The target was a DUF7674 domain-containing protein from the Acinetobacter calcoaceticus/baumannii complex.

Target sequence: MTNTEEFFERVLREIPELRNFYQDELNYWAPEKPPLTLFMSNFARELLTLNIDNELLIKILNLIELAISSSNDNLSNAVATGFLETLYFNFPKESKESFHSILGEKARDHIDRLASFYG

Starting nanobody, numbered sequentially along the chain: QVQLQESGGGLVQAGGSLRLSCAGSGRTNGIFLNAWFRQAPGKEREFVSSITWDGARTVYRDSVKGRFTIARDNAANAVYLQMNSLKPEDTAVYYCAAITFSSASIYWGQGTQVTVSS

In silico complex, binder last:
């Protein structure tokens, strides 16, 4: 995975229901691009409104892992701090540890560093 | 909506065993994780164990590792907690929980009482 446009495209391919939201965000900010971390965060919030099955959830978690593993810092940082953190912090306290447990290694490591920072 | 119903609680002597069951109904295909929690009188609800929908990952509270086993039966849409070597400290109301990705939601059963006599 090479850039943030690829991340969005691959998620949209799996979940076409997000295309109207994606296009509406682009149109709202045009002719400029949306602030990347905010765009990632709002994209994650929109994903949480959808009724997705577990096979689809695993595909999304794998895309997060690929993005965070990238040498492209713009991509990895935006997905980690925008997309992943938004998902994680929307879960109730009692279920955060459970969501953490299904993340890939790089995603888990990111959440663990965040907890260490506040600790 | 997801509805959960626990069963299998009761009174048992220390060292004994119980098997808790949690039956799920409703929109259960979006559950990515099931869990057991417990609450003793005057204490906060605490995590006991969890299992992913595919059974691939299980987590246990340290104090129950080696004594409790969580399992899932996808055909029955049920989750089990096998509790062995029970101690008086395990006395609590045990709650089944289901976590869905959609709306980042948690659903709770009504609870089942487990009482371990010394």
């Amino acid at each position: 995975m090479t850039n943030t446009e690829e991340f969005f495209e691959r998620v949209l391919r799996e979940i076409p229901e997000l295309r109207n939201f994606y296009q509406d965000e682009l149109n709202y900010w045009a002719p400029e691009k949306p602030p990347l971390t905010l765009f990632m965060s709002n994209f994650a919030r929109e994903l949480l409104t959808l009724n997705i099955d577990n096979e689809l959830l695993i595909k999304i978690l794998n895309l997060i892992e690929l993005a965070i593993s990238s040498s492209n810092d713009n991509l990895s940082n935006a997905v980690a701090t925008g997309f992943l953190e938004t998902l994680y912090f929307n879960f109730p306290k009692e279920s955060k540890e459970s969501f953490h447990s299904i993340l890939g290694e790089k995603a888990r490591d990111h959440i663990d560093r965040l907890a260490s920072f506040y600790g | 909506q997801v509805q959960l119903q626990e069963s299998g609680g009761g009174l048992v002597q220390a060292g004994g065993s119980l098997r808790l069951s949690c039956a799920g109904s409703g929109r259960t295909n979006g559950i990515f994780l099931n869990a057991w929690f417990r609450q003793a009188p005057g204490k906060e609800r605490e995590f006991v164990s969890s299992i992913t929908w595919d059974g691939a990952r299980t987590v246990y509270r340290d104090s129950v590792k080696g004594r409790f086993t969580i399992a899932r039966d996808n055909a029955a849409n049920a989750v089990y907690l096998q509790m062995n070597s029970l101690k008086p400290e395990d006395t609590a109301v045990y709650y089944c929980a289901a976590i869905t990705f959609s709306s980042a939601s948690i659903y709770w059963g009504q609870g089942t009482q487990v009482t371990v006599s010394s």

All structures and binding outcomes below came from computation, and none was measured.

The first candidate made the CDR3 replacements I99R+F101Y in the starting nanobody and ranked far worse. Binder I99 had rested against target F91 and S95, while F101 had filled a hydrophobic pocket lined by target L47, L48, I52, L57, L87, F91 and F99. The candidate could not be placed reliably on the target. Adding a charge and a hydroxyl to this largely nonpolar region was probably costly. The starting design remained the template, the best design so far and the basis for the next candidate.

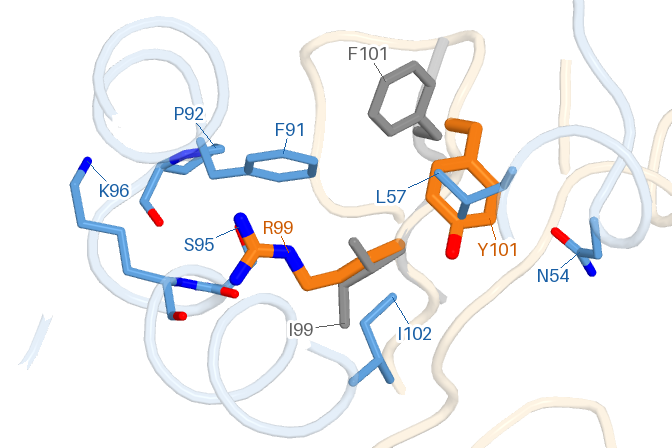
I99R+F101Y laid onto the template's pose near target L57, F91 and S95, with old side chains gray, new ones orange and target residues blue. Dashes in these pictures mark polar contacts in a single prediction; the text counts only contacts that most of the models share.

With F101L alone, computed binding went down sharply. Phenylalanine had reached across the target's pocket, whereas leucine gave no dependable pose. Since leucine is also hydrophobic, the result suggested that the pocket needed the size or flat shape of the ring as well.

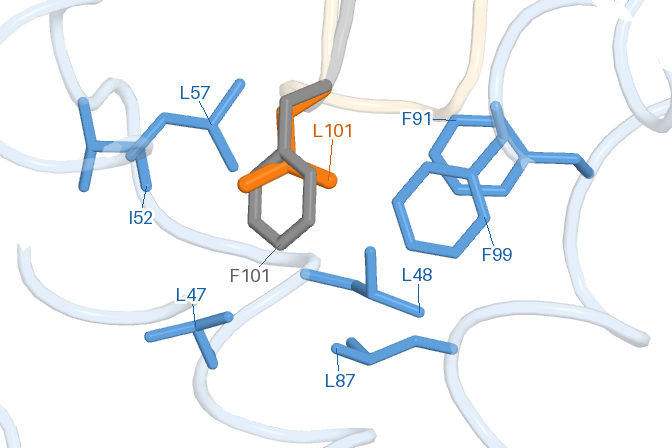
F101L among target L47, L48, I52, L57, L87, F91 and F99.

The pair G30S+S50R, in CDR1 and CDR2, ranked worse. Binder G30 had grazed target N54, and serine added only faint contact with N51 and I52. Binder S50 had hardly reached target S98, while arginine lay against E97 and formed a salt bridge with it. These contacts did not explain the decline, but they showed that a new charge pair was no guarantee of improvement.

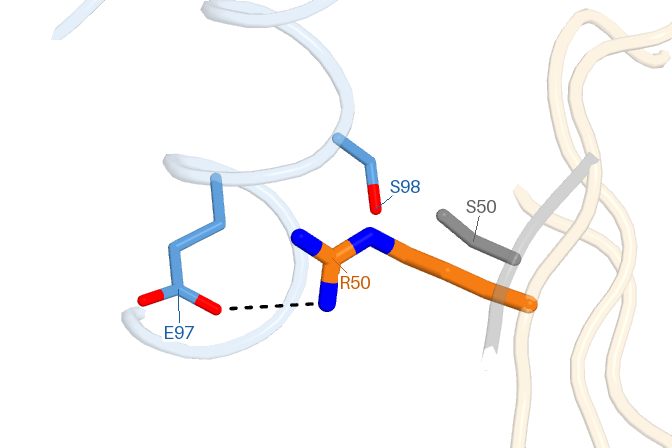
S50R beside target E97 and S98.

Two CDR1 replacements, G30L+I31V, were predicted to bind better. Where glycine had offered no side chain, leucine settled against N51 in a target loop. Valine kept the hydrogen bond from position 31 to target N54, which used the binder's backbone. The added packing was a plausible source of the gain, although neither replacement was tested alone. Both entered the template.

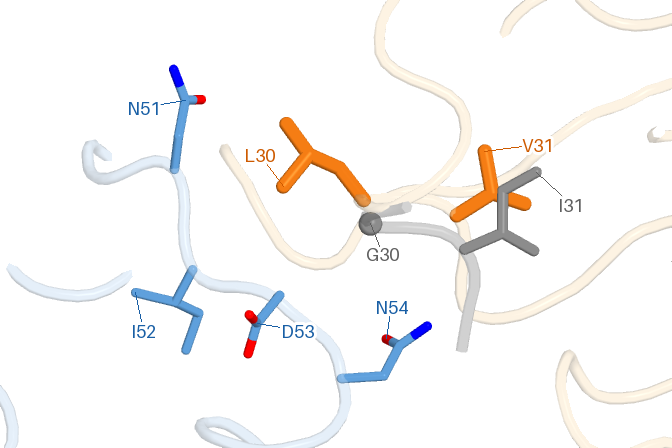
G30L+I31V alongside target N51, I52, D53 and N54.

L30T was expected to hurt. The shorter, more polar threonine gave up leucine's packing against target N51 and only skimmed the stretch from N51 to N54. Neighboring binder N29 gained backbone hydrogen bonds to target N54, but these apparently did not make up for the lost reach. The template kept L30.

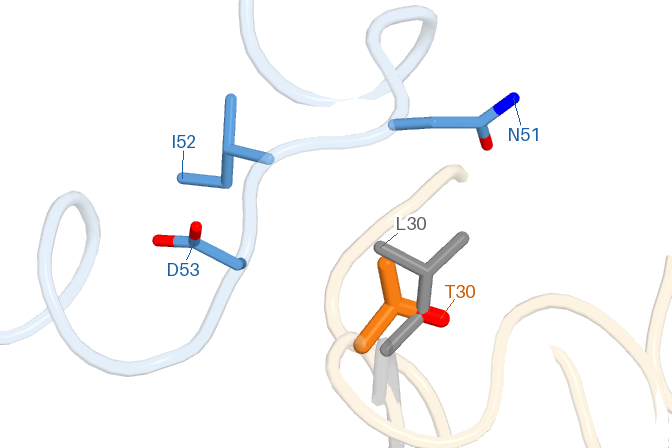
L30T next to target N51, I52 and D53.

On its own, F101Y ranked far worse. The phenylalanine had been enclosed by nonpolar target side chains, and with tyrosine no reliable complex emerged. The only difference was a hydroxyl, which probably lacked either room or a hydrogen-bond partner in the pocket. Burying a polar group strips away its water, a cost that new bonds must repay.

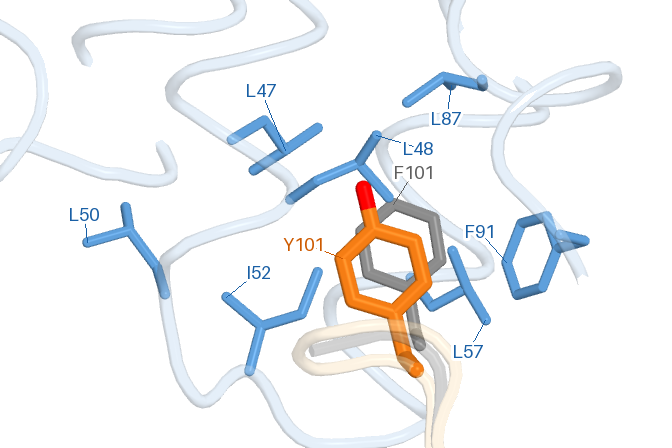
F101Y with target L47, L48, I52, L57, L87 and F91.

Computed binding fell steeply with F32L+S102G. In CDR1, F32 had pressed against target F91, F99 and I102, and in CDR3, S102 had hydrogen-bonded to the backbone of target L50. The candidate's placement was too uncertain to assign new contacts. Leucine may have covered the hydrophobic patch less well, and glycine removed a hydroxyl and may have loosened the loop; either could have been responsible.

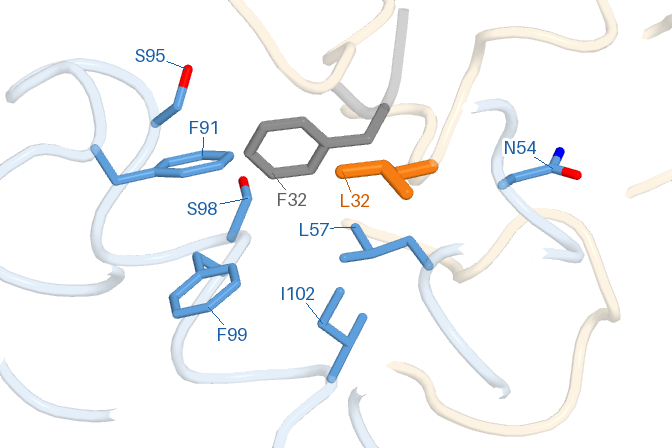
F32L near target L57, F91, F99 and I102.

The candidate carrying F101E+S102Y was predicted to bind far worse. It replaced both the ring in the pocket and the serine bonded to target L50, and it found no convincing pose. A carboxylate among leucines would be very unfavorable, though the bulky tyrosine next door could also have contributed.

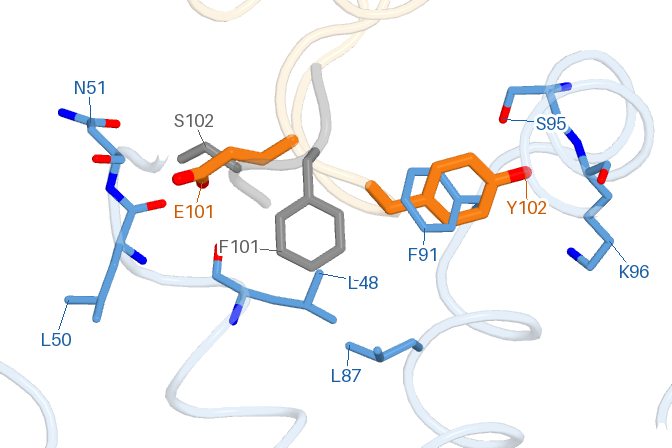
F101E+S102Y laid onto the template's pose near target L48, L50, L87 and F91.

With S102Q+S103N in CDR3, computed binding went up. Glutamine traded serine's hydrogen bond to the backbone of target L50 for one to the backbone of T49, and its longer side chain lay along T49, L50 and N51. Asparagine preserved the backbone-to-backbone bond with target L48. Elsewhere, binder R45 gained a salt bridge to target E94 and binder F47 met target E97, while binder F101 lost touch with target F99. Glutamine's broader contact may have helped, but its effect was not isolated. Both replacements were carried forward.

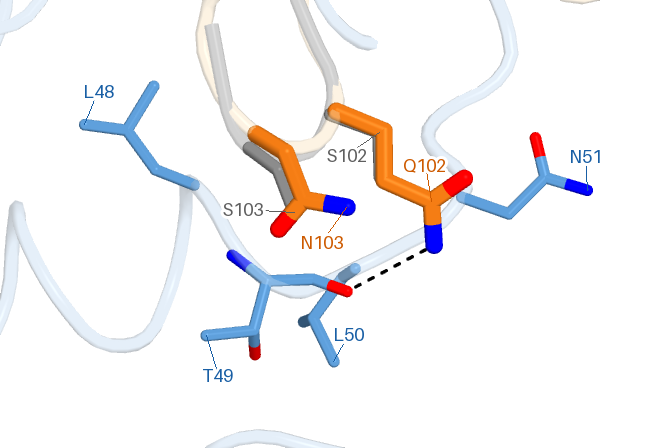
S102Q+S103N along target L48, T49, L50 and N51.

I99V+F101Y ranked far below this template. Binder I99 had contacted target F91 and S95 beside the pocket holding F101, but the candidate had no trustworthy pose. Because the tyrosine had been enough to cause such a result earlier, little could be learned about valine.

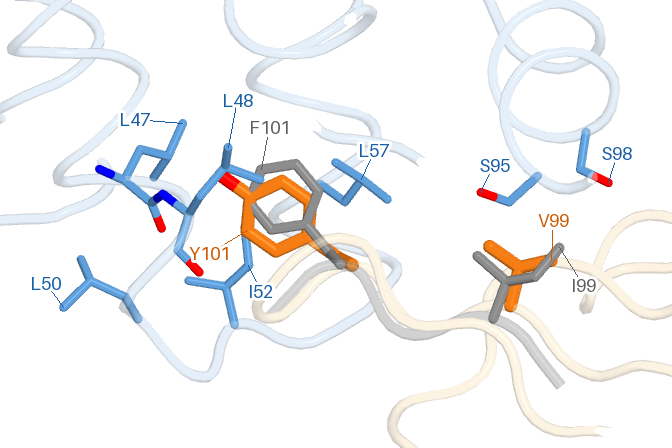
I99V+F101Y with target L47, L48, I52, L57, S95 and S98.

L30I+F101Y was expected to hurt greatly. Neither the packing against target N51 nor the pocket contacts could be assessed, as the modelled complex was unreliable. The hydroxyl at binder position 101 was again the likely cause, leaving open whether isoleucine could stand in for L30.

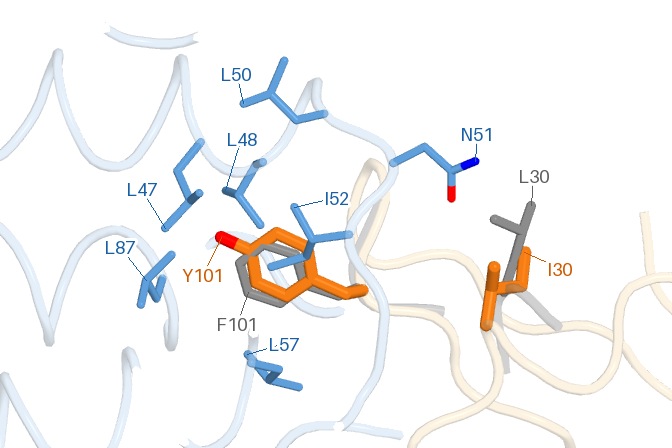
L30I+F101Y near target L47, L48, N51, I52 and L57.

The CDR1 and CDR2 replacements L33F+W53M left computed binding about unchanged. Binder L33 had contacted target S98, and phenylalanine extended this to F99 and I102. Methionine kept tryptophan's contact with target N54 but lost I58. The hydrogen bond from binder V31 and the salt bridge from binder R45 also disappeared. Gains and losses may have cancelled, and the template stayed as it was.

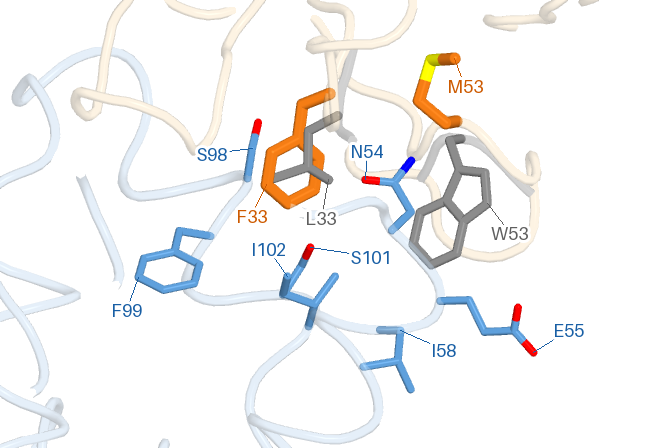
L33F+W53M beside target N54, I58, S98, F99 and I102.

I106A, in CDR3, ranked far worse. Isoleucine had leaned on target P92 and E94, whereas alanine merely brushed S95. The binder's R45 salt bridge and the contact of its F101 with target F91 were lost too. A larger nonpolar side chain here seemed to support CDR3 against the target.

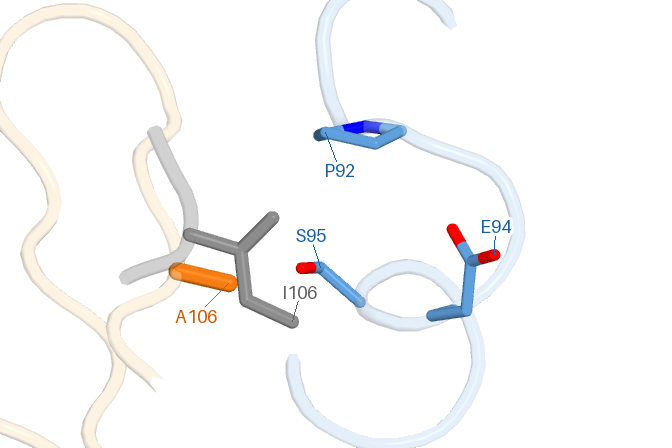
I106A next to target P92, E94 and S95.

Computed binding went down with T100A, also in CDR3. Threonine and alanine each made only glancing contact with target F91, so direct contacts did not explain the drop, although the binder's R45 salt bridge was lost. Threonine may have helped shape the loop that presented F101.

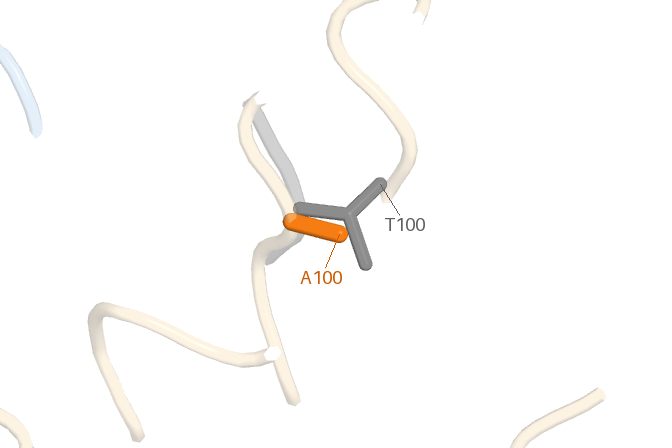
T100A in the binder, with no target residue close enough to be drawn.

Q102N+I106A was predicted to bind far worse. Asparagine hydrogen-bonded to target N51 and the backbones of T49 and L50, though it kept glutamine's packing only at L50. Alanine lost target P92 and E94 and found no steady partner, and the same losses elsewhere followed as with I106A alone. That replacement could account for the decline, and the extra hydrogen bonds did not rescue it.

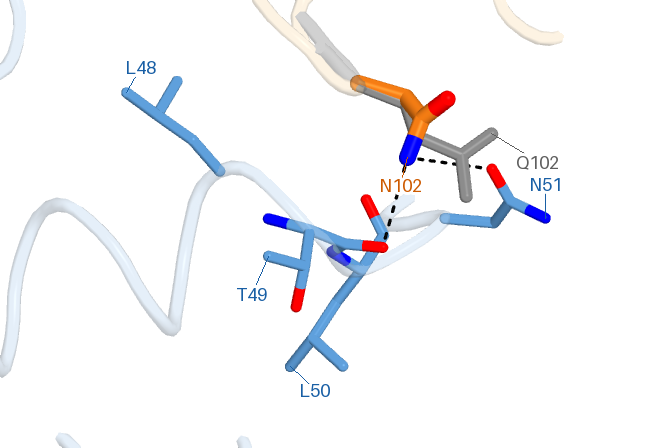
Q102N alongside target L48, T49, L50 and N51.

The combination L30S+I99K sent computed binding far down. Binder L30 had lain against target N51 and binder I99 against target F91 and S95; afterward, the nanobody's position was uncertain. Like the earlier arginine, lysine probably brought a charge into a site better suited to a nonpolar group. Neither was tested alone, however, and losing L30 may have added to the cost.

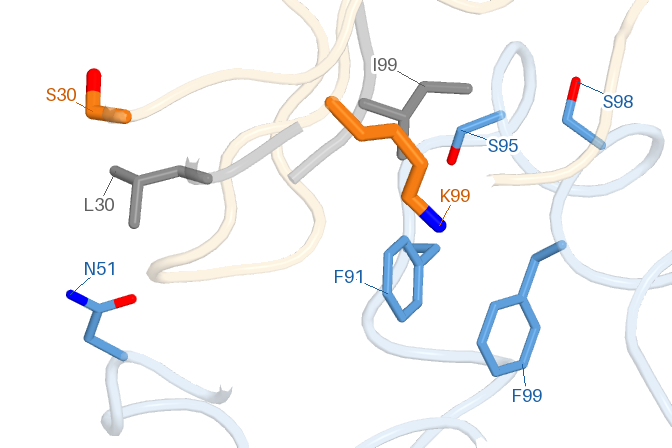
L30S+I99K laid onto the template's pose near target N51, F91 and S95.

N29H+A104L, in CDR1 and CDR3, ranked much worse. Binder position 29 stayed at the fringe, lightly touching target N54. Leucine kept alanine's contacts with target N90 and F91 and added L48. Meanwhile, binder F32 lost target F99, binder F101 lost target F91, and the R45 salt bridge broke. The extra bulk may have shifted the binder, although histidine's share was unknown.

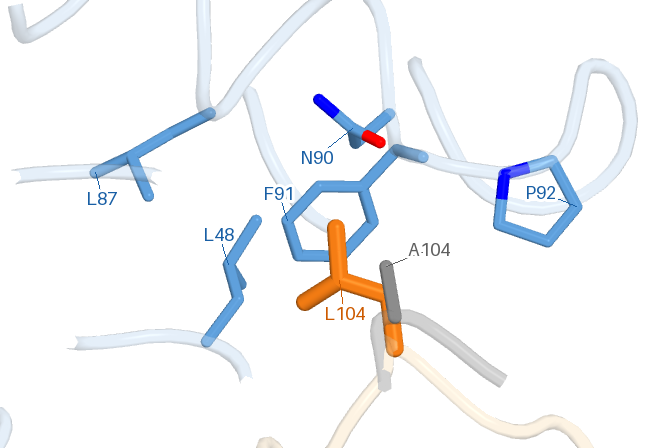
A104L among target L48, L87, N90, F91 and P92.

By itself, A104I was predicted to bind far worse. Isoleucine reached target L48 and P92 as well as N90 and F91, and binder T52 and V59 gained contacts with target I102 and E97, respectively. Yet binder F32 lost target F99, binder I99 lost target F91, and the R45 salt bridge disappeared. Both larger residues at position 104 thus seemed to act as wedges, adding local contact while disturbing the hydrophobic center.

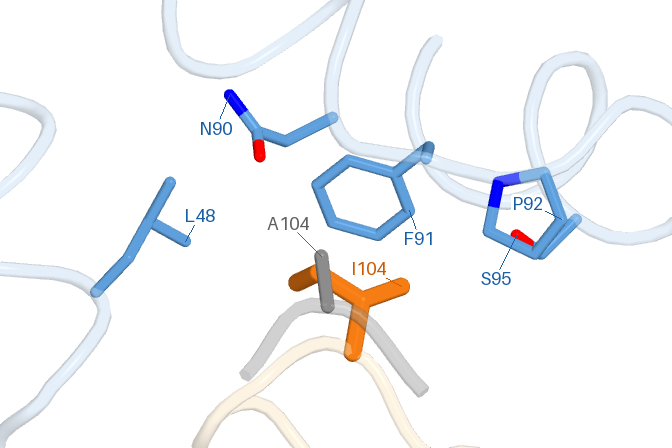
A104I with target L48, N90, F91, P92 and S95.

L33A, in CDR1, was expected to help. Leucine had rested on target S98, which alanine scarcely reached. In exchange, binder F32 gained contact with target S98, binder T52 met target I102, and the backbone of binder N29 bonded to target N54. Removing bulk may have let these neighbors settle closer, though the neutral L33F+W53M result suggested that a large residue could also be accommodated. The R45 salt bridge was lost, as was packing from binder F101 to target F91 and from binder Q102 to target T49, so such losses alone probably did not explain the earlier declines. L33A joined the template.

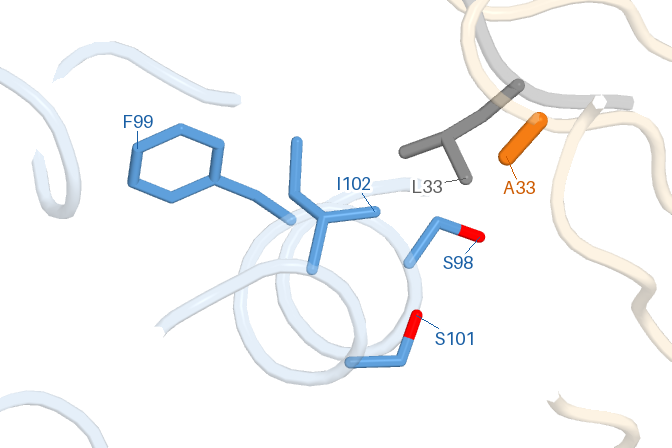
L33A beside target S98, F99, S101 and I102.

The best design overall carried G30L+I31V+L33A+S102Q+S103N. It ranked far better than the starting nanobody, and its interface was predicted with confidence.

Final sequence: QVQLQESGGGLVQAGGSLRLSCAGSGRTNLVFANAWFRQAPGKEREFVSSITWDGARTVYRDSVKGRFTIARDNAANAVYLQMNSLKPEDTAVYYCAAITFQNASIYWGQGTQVTVSS

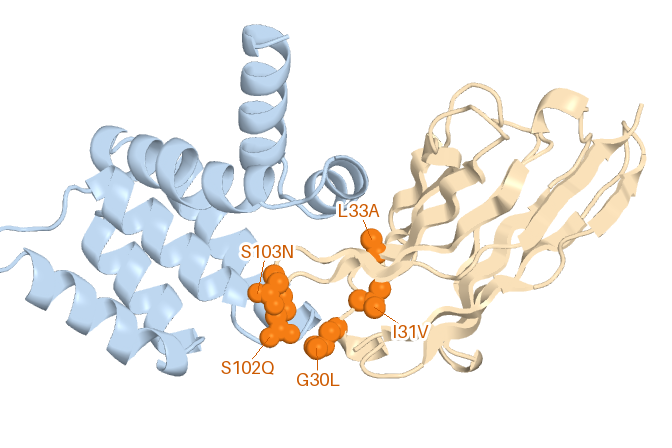
The whole final complex, with the target pale blue, the binder pale orange and the side chains that differ from the start as orange spheres.

Overall, the predictions favored a binder with a closely fitted hydrophobic center. The clearest preference was for phenylalanine at binder position 101, in the pocket formed by target L47, L48, I52, L57 and L87. Around it, they favored a small alanine at 104 against target N90 and F91, a larger nonpolar isoleucine at 106 near target E94, and threonine over alanine at 100. Binder F32 and I99 covered the patch around target F91 with aromatic and aliphatic surface and appeared worth keeping, although each was replaced only in pairs.

At the edges, the predictions favored leucine at binder position 30 reaching target N51, alanine at 33, and the Q102 and N103 pair hydrogen-bonding to the target backbone at T49 and L48. They argued against a hydroxyl or a smaller side chain at 101, added bulk at 104 and trimming at 106, and less directly against charge at 99 or 101. Extra hydrogen bonds and salt bridges did not reliably raise computed binding, which appeared to depend most on preserving the nonpolar fit.